# Reading a nanobody interface on siroheme synthase

The starting design is a nanobody (VHH) that rests all three of its CDR loops against siroheme synthase from Pseudomonadota, possibly a single domain of that enzyme. The structures and binding effects here are computed predictions, and experiments might show something different.

Target sequence: MIICIGAGPGDIGYLTQRGAELIRDADVVAGFEAVLNVVRSLIPETARVISMGYRDQVEQLDKVAVDHHAGKKCVVVFMGDIHFSGFQYLERVERACGHPVESLPGISSAQILASRAKVCFDETTFITFHRRGDLEPFKRHLVHVLQDQRNAIVIPCPWDAARSFMPWHIAKYLIEQGIPPSQPTEVWENLTRAEAEWHGTLAECAEREVSDMSIMLIRTMAPMASQIEPAP

Starting nanobody: QLQLQESGPGLVKPSETLSLTCTVSGGSINSAFYLESWIRQPPGKGLEWIGHISYTGTTKYNPSLKNRVTISVDTSKNQFSLKLSSVTAADTAVYYCAREHEEIEDFDSRGQGTLVTVSS

This is the structural model for those sequences.
């Protein structure tokens, strides 16, 4: 048996009960070091822990696949939810196994932000820059989202200088593309851990450097839908 | 802005230990998700990964160098170091320290490099 599990945004209290049961019953638990640390207390002492990094992830996943084909219970853990920003890792797990692999949902930082900021997803678009490849189509999409009067939840790209697209870079880009500098903007850092929040305008966001573990909410300037009551 | 700078002797005698230090400014070493790494480039050849150390102290080394490599961290000085024992002329290279994200390769986030020549 092999399954990929979203471990939630960092606080182990957001790991699903089903995810926790699978980890506690595992013979093998694999993942990047940061997410393995999140779930460390649940991993049985008898379980083999396979830590992977960018350069050796194919080799380490091949080891997981060997154990899986030998009949062991294998769990591969990912931060947050694999479908929000980690789908390429699911593809690598499937490639190593030679067959489709089930994924169990986790709580994404985007869901935590929506709860904190009290925004609804039917009026909000999720965009992640925490990905490989050409970001230009995604940058243009963000502009269109805001022009279409939707909120945007945006995961920045905190990586190296050549690929970094942090909230202040995003804010500058949007202003250059004609989005009003007054657009209401929030930056949330370290959701579910020593978290911090900031509220301001896009112009103010452009002047503010924040940590690598940030997520951005850009609110539409359009009025909210009619306040039709009563609610239950 | 993160900056990395290599320091150490530029000349090492055969059979001795090569010892280099990387000083980091504009950010902290030993951070979750990041790896402190050493790479080198022998004359006329491509980059060769030497090894890294994670924020939990876990080390991984290039298997071809594994028995000769020690990487360590001094968080109080915001520094990490490389020791490569029993050097030969084949260890002559430009040595770079780097910060890598555990999920993506990042050789472009590295110091300027320091040439180490192994010679009698």
């Amino acid at each position: 048996m092999i399954i990929c599990i979203g471990a939630g945004p960092g606080d182990i209290g957001y790991l699903t009960q089903r995810g926790a049961e699978l980890i506690r019953d595992a013979d093998v638990v694999a993942g990047f070091e940061a997410v393995l640390n999140v779930v460390r207390s649940l991993i049985p002492e008898t379980a083999r822990v396979i830590s992977m990094g960018y350069r050796d992830q194919v080799e380490q996943l091949d080891k997981v696949a060997v154990d899986h084909h030998a009949g062991k219970k294998c769990v591969v853990v990912f931060m947050g939810d694999i479908h929000f920003s980690g789908f390429q890792y699911l593809e690598r797990v499937e490639r190593a196994c030679g067959h489709p692999v089930e994924s169990l949902p986790g709580i994404s930082s985007a869901q935590i932000l929506a709860s904190r900021a009290k925004v609804c997803f039917d009026e909000t678009t999720f965009i992640t820059f925490h990905r490989r490849g050409d970001l230009e189509p995604f940058k243009r999409h963000l502009v269109h989202v805001l022009q279409d009067q939707r909120n945007a939840i945006v995961i920045p790209c905190p990586w190296d200088a050549a690929r970094s697209f942090m909230p202040w870079h995003i804010a500058k880009y949007l202003i250059e593309q004609g989005i009003p500098p007054s657009q209401p903007t929030e930056v949330w850092e370290n959701l579910t851990r020593a978290e911090a929040e900031w509220h301001g305008t896009l112009a103010e966001c452009a002047e503010r450097e924040v940590s690598d573990m940030s997520i951005m909410l850009i609110r539409t300037m359009a009025p909210m839908a009619s306040q039709i009551e009563p609610a239950p | 802005q993160l900056q990395l700078q290599e320091s150490g002797p530029g000349l090492v005698k055969p059979s001795e230990t090569l010892s280099l230090t990387c000083t980091v400014s504009g950010g902290s070493i030993n951070s979750a998700f990041y790896l402190e790494s050493w790479i080198r480039q022998p004359p006329g050849k491509g980059l060769e990964w030497i090894g890294h150390i994670s924020y939990t102290g876990t080390t991984k080394y290039n298997p071809s160098l594994k028995n000769r490599v020690t990487i360590s961290v001094d968080t109080s000085k915001n520094q990490f170091s490389l020791k490569l024992s029993s050097v030969t002329a084949a260890d002559t290279a430009v040595y770079y320290c780097a910060r890598e994200h555990e999920e993506i390769e990042d050789f472009d986030s590295r110091g300027q490099g320091t040439l180490v020549t192994v010679s009698s």

Numbering is sequential along each chain, not by an antibody scheme. In CDR1, Phe33 lies against target Ala34, Met79 and Met213. CDR2 gathers around target Glu33, while the acidic CDR3 stretches across target Phe32, Tyr54, Arg55 and Trp159. Each mutant is compared with its parent, the best design so far.

## F107M

What happens when a flexible methionine replaces this CDR3 ring?

Prediction: Binding is stronger. Phe107 lies against target Arg55, whereas Met107 settles on target Pro158 and Trp159, a nonpolar surface that plausibly suits it. Binder Glu100 also gains a hydrogen bond to target Tyr54. F107M is carried forward.

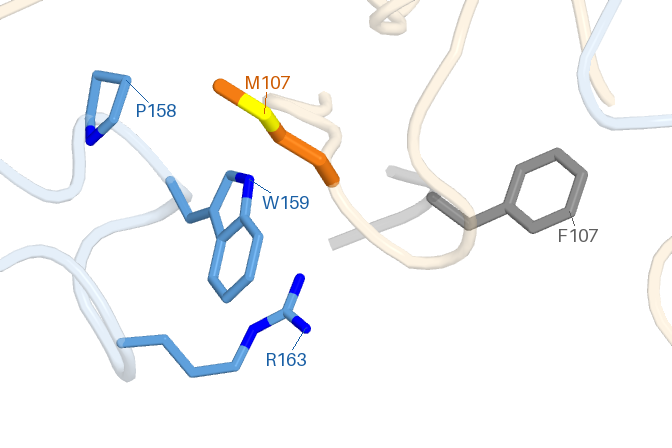
F107M near target Pro158, Trp159 and Arg163 (blue), with the old binder laid onto the new pose, the old side chain gray and the new one orange. Throughout, dashed lines are the polar contacts of just the one model drawn; some don't hold up in repeat predictions, and the text doesn't count them.

## S54K

Binder Ser54, in CDR2, is small and polar; how does lysine compare?

Prediction: Binding is far weaker. Ser54 hydrogen-bonds to target Glu33, but the mutant cannot be placed reliably. Despite its complementary charge, lysine may be too long. The parent stays.

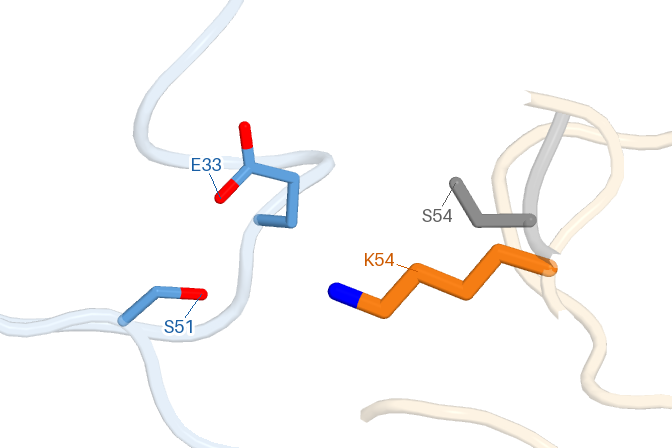
S54K with target Glu33 and Ser51.

## Y34H and E105K

What follows from a histidine in CDR1 together with a charge reversal in CDR3?

Prediction: Binding is about the same. Binder Tyr34 hydrogen-bonds to target Asp212, which His34 only grazes. Lys105 still lies against target Tyr54 but lacks Glu105's salt bridge to target Arg132. Binder Asp106 takes up that bridge, perhaps compensating. Neither mutation is kept.

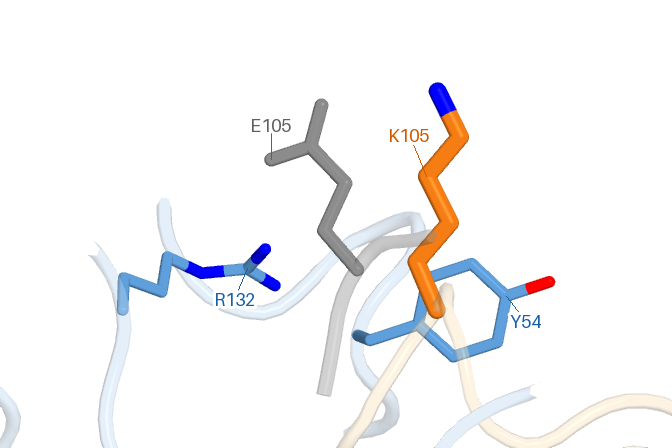
E105K with target Tyr54 and Arg132.

## S54N

How does a neutral amide fare at CDR2 position 54?

Prediction: This mutant is far inferior by the score and is dropped. Serine's hydrogen bond to target Glu33 gives way to an uncertain pose. Asparagine and lysine can both donate hydrogen bonds, so their greater size is the likelier problem.

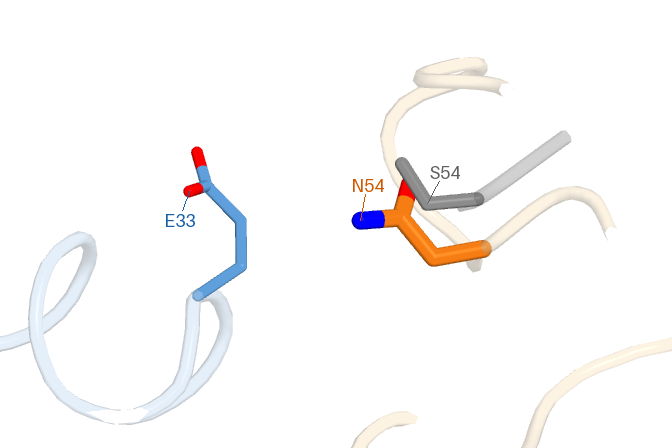
S54N with target Glu33.

## D108Y

What does exchanging a CDR3 acid for tyrosine do?

Prediction: Binding is stronger. Binder Asp108 sits near the like charge of target Asp160, while Tyr108 only brushes that residue and Trp159. Relief of repulsion probably matters more than such light contact. D108Y joins the parent, in which binder Asp106 now forms a salt bridge with target Arg132.

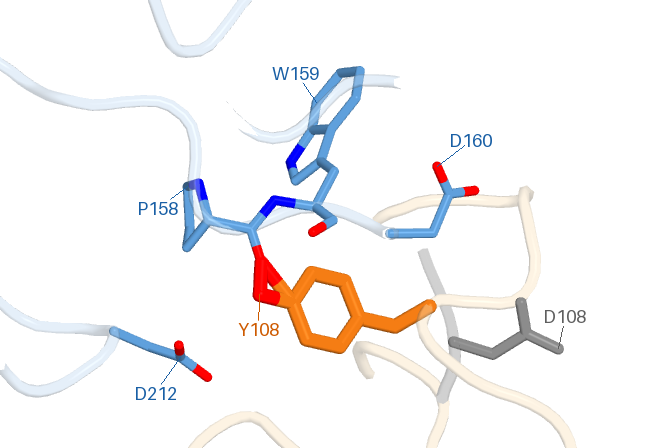
D108Y with target Pro158, Trp159, Asp160 and Asp212.

## I104V and Y108N

What if two CDR3 side chains shrink at once?

Prediction: The score hardly moves. Binder Ile104 rests on target Trp159, whereas Val104 just reaches it and Tyr54. Asn108 trades tyrosine's light contacts for a hydrogen bond to target Tyr54. The effects may cancel, or both may be small. The parent is retained.

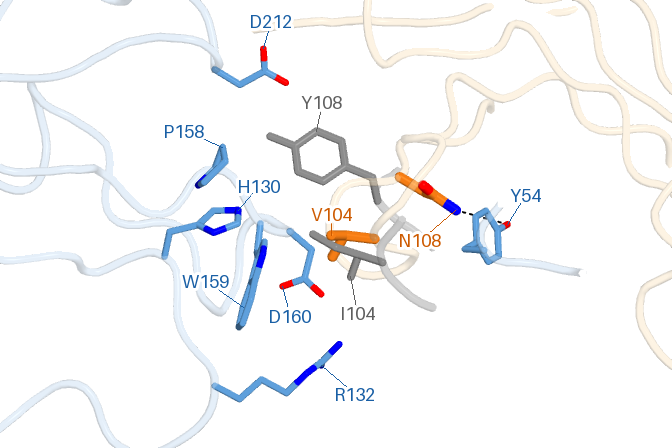
I104V and Y108N with target Tyr54, His130, Trp159 and Asp160 among the residues drawn.

## Y108F

Does removing the hydroxyl from binder Tyr108 matter?

Prediction: Binding is essentially unchanged. Tyrosine's glancing contacts with target Trp159 and Asp160 go, and Phe108 finds no lasting partner. This supports the idea that losing the acid is what counts here. Tyr108 stays.

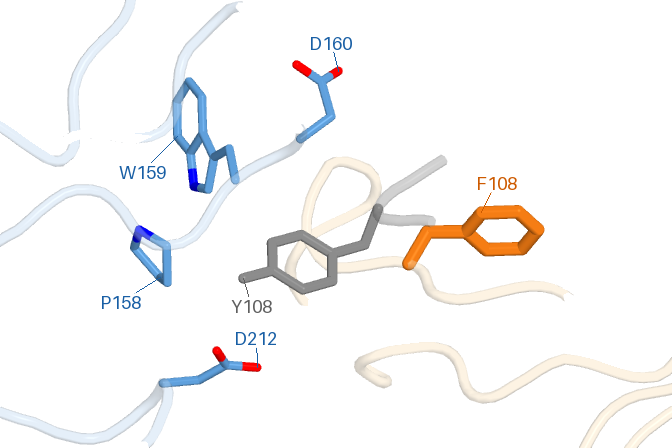
Y108F with target Pro158, Trp159, Asp160 and Asp212.

## Y34F

And what of the same substitution in CDR1?

Prediction: Binding is weaker. Binder Tyr34 presses against target Asp212 and hydrogen-bonds to it, while Phe34 merely skims Asp212 and Met213. A polar group seems useful beside this acid. That would fit the tolerated histidine, although it comes with a second mutation. Tyr34 is retained.

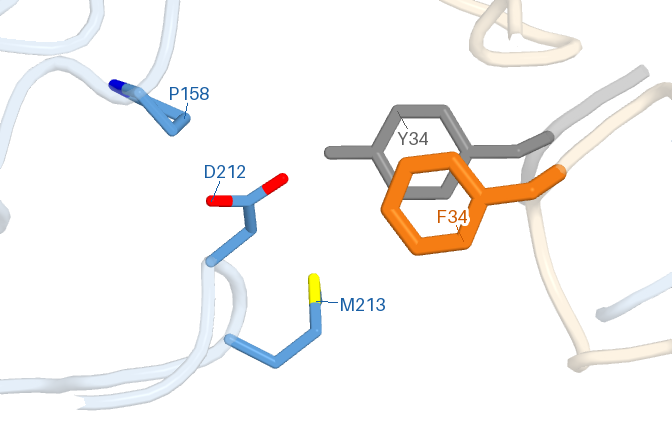
Y34F with target Pro158, Asp212 and Met213.

## D106P

How does CDR3 respond to proline in place of aspartate?

Prediction: By the score, the mutant is inferior. Binder Asp106 forms salt bridges with target Arg132 and Arg163; Pro106 instead lies against target Tyr54 and Arg55. Binder Glu105 picks up Arg132, but Glu100 loses its hold on target Tyr54. Both the lost charge and a reshaped loop may contribute. Asp106 stays.

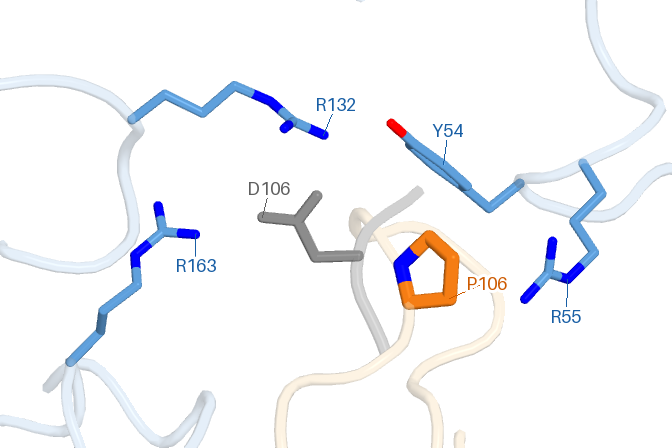
D106P with target Tyr54, Arg55, Arg132 and Arg163.

## A32M and T58V

What comes of lengthening a CDR1 side chain while swapping a CDR2 hydroxyl for a methyl?

Prediction: The pair is superior by the score. Binder Ala32 scarcely reaches target Arg193, but Met32 lies against both Arg193 and Ala34. Val58 touches target Glu33 without threonine's hydrogen bond, and binder Ser54 loses its bond to that residue too. Meanwhile, binder Thr56 meets target Asn37, and binder Lys60 hydrogen-bonds to the backbone of target Ser51. Added packing may outweigh the lost bonds, though neither mutation can be credited alone. Both are carried forward.

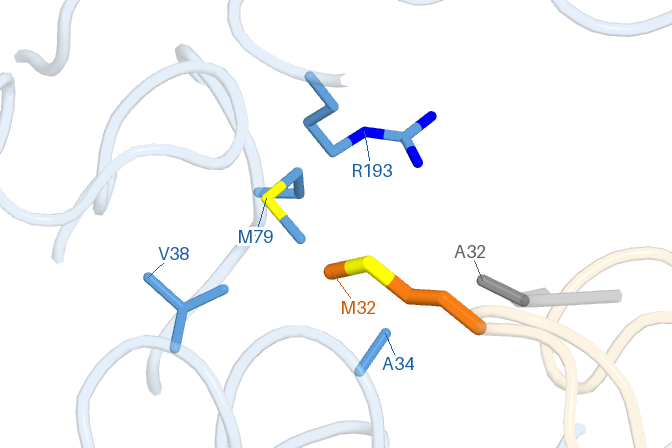
A32M with target Ala34, Val38, Met79 and Arg193.

## F33V and E102I

How do branched, nonpolar residues fare at these CDR1 and CDR3 positions?

Prediction: Binding is far weaker, and the parent stands. Binder Phe33 contacts target Ala34, Met79, Arg193 and Met213. Binder Glu102 lies against target Phe32 and hydrogen-bonds to the backbone of target Glu33 and Ala34. The mutant has no dependable pose, and either loss could be responsible.

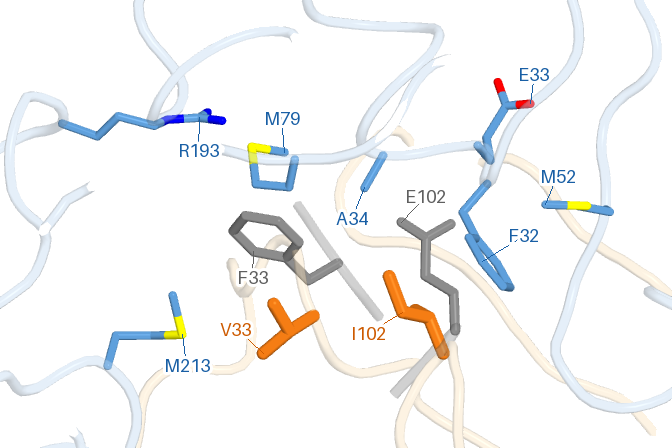
F33V and E102I with target residues including Phe32, Glu33, Ala34, Met79 and Met213.

## Y55N and E102S

What about smaller polar residues in CDR2 and CDR3?

Prediction: The mutant is much inferior by the score and is set aside. Binder Tyr55 rests on target Ala34 and hydrogen-bonds to target Asn37. Asparagine may fall short of those partners, and serine of the backbone that Glu102 holds, but no reliable pose emerges to show this.

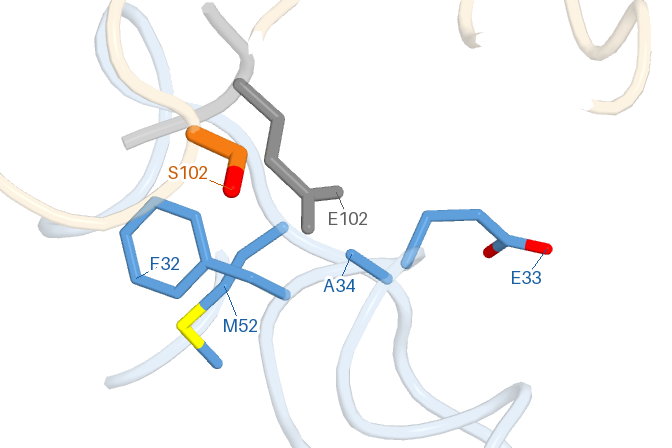
E102S with target Phe32, Glu33, Ala34 and Met52.

## F33L and E102N

What if binder position 33 stays hydrophobic and position 102 stays polar?

Prediction: Far weaker binding results, so neither mutation is kept. The mutant's placement is unresolved. Leucine may not match the ring's fit against target Met79 and Met213, or asparagine may fail to replace glutamate's hydrogen bonds.

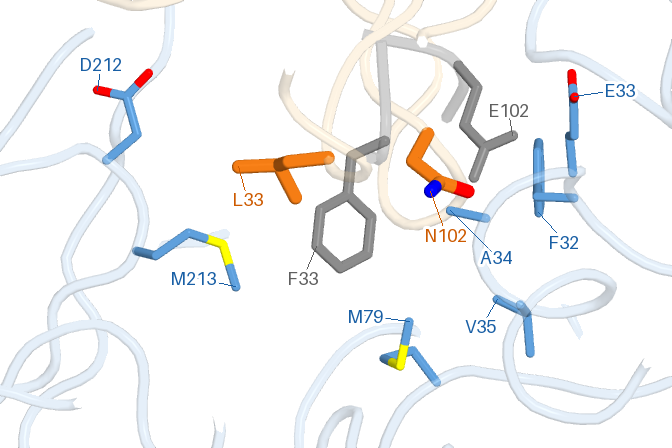
F33L and E102N with target residues including Phe32, Glu33, Ala34, Met79 and Met213.

## H101I

What does isoleucine do in place of the CDR3 histidine?

Prediction: Binding is much weaker. Binder His101 only brushes target Tyr54 and Met213, while Ile101 settles on target Trp159. Binder Glu103 gains contact with target Tyr89, but Asp106 loses its Arg132 salt bridge, its packing against Trp159 and its backbone hydrogen bond with Asp160. Histidine may therefore support the loop's shape despite touching little. It remains.

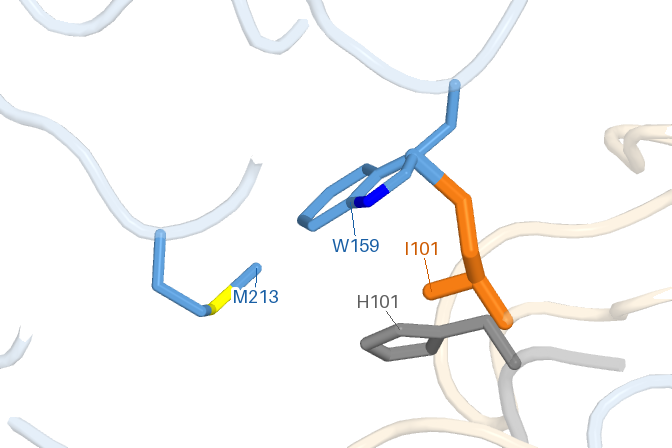
H101I with target Trp159 and Met213.

## E102Q

What happens when binder Glu102 becomes a neutral amide of similar size?

Prediction: The mutant is far inferior by the score, and Glu102 stays. No trustworthy pose replaces the parent's hydrogen bonds to the backbone of target Glu33 and Ala34. Those residues lie at the start of a helix, where free backbone NH groups typically welcome a carboxylate. Losing that group could also explain the three double mutants at this position, leaving the separate roles of binder Phe33 and Tyr55 unsettled.

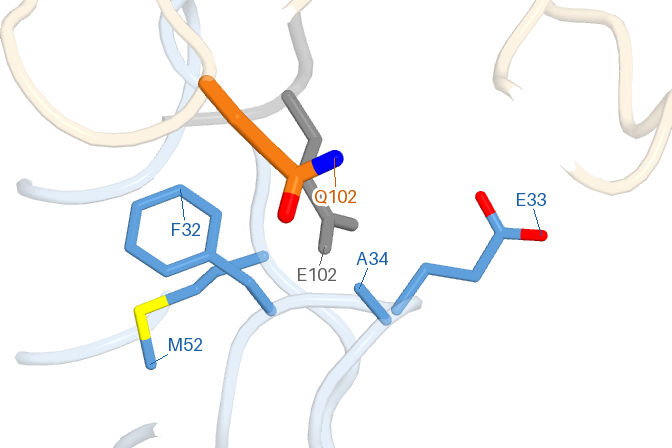
E102Q with target Phe32, Glu33, Ala34 and Met52.

## The resulting design

The best design carries A32M, T58V, F107M and D108Y. Its predicted binding is far stronger than the starting design's, and its interface is modelled with moderate confidence.

Final nanobody: QLQLQESGPGLVKPSETLSLTCTVSGGSINSMFYLESWIRQPPGKGLEWIGHISYTGVTKYNPSLKNRVTISVDTSKNQFSLKLSSVTAADTAVYYCAREHEEIEDMYSRGQGTLVTVSS

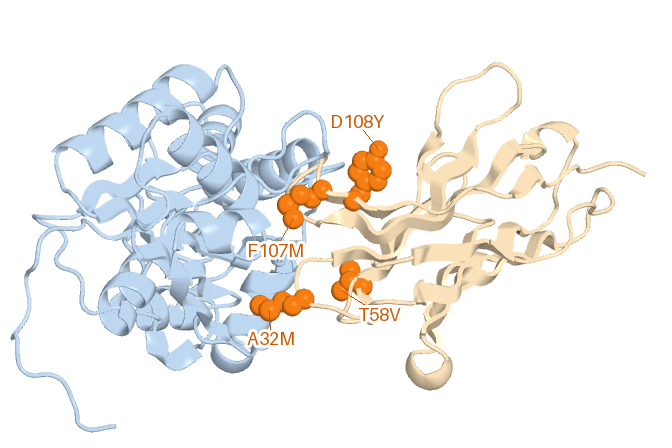
The whole final complex, with the target pale blue, the binder pale orange and the side chains that differ from the start as orange spheres.

## What this target wants

The predictions favor glutamate at binder position 102, facing the backbone of target Glu33 and Ala34. Nearby, they favor binder His101 and an Asp106 that pairs with target Arg132. An acid does not suit every CDR3 position: at 108, near target Asp160, neutral side chains do better.

Nonpolar packing is favored from binder Met107, on target Pro158 and Trp159, and from binder Met32 and Val58 taken together. Binder Phe33 and Tyr55 supply aromatic contacts around target Ala34, though neither is tested alone. Tyrosine is preferred to phenylalanine at binder position 34, even though its final contact is with target Met213 rather than Asp212.

The changes to avoid, by these predictions, are larger residues at binder position 54, isoleucine at 101, proline at 106 and loss of the carboxylate at 102, even to glutamine.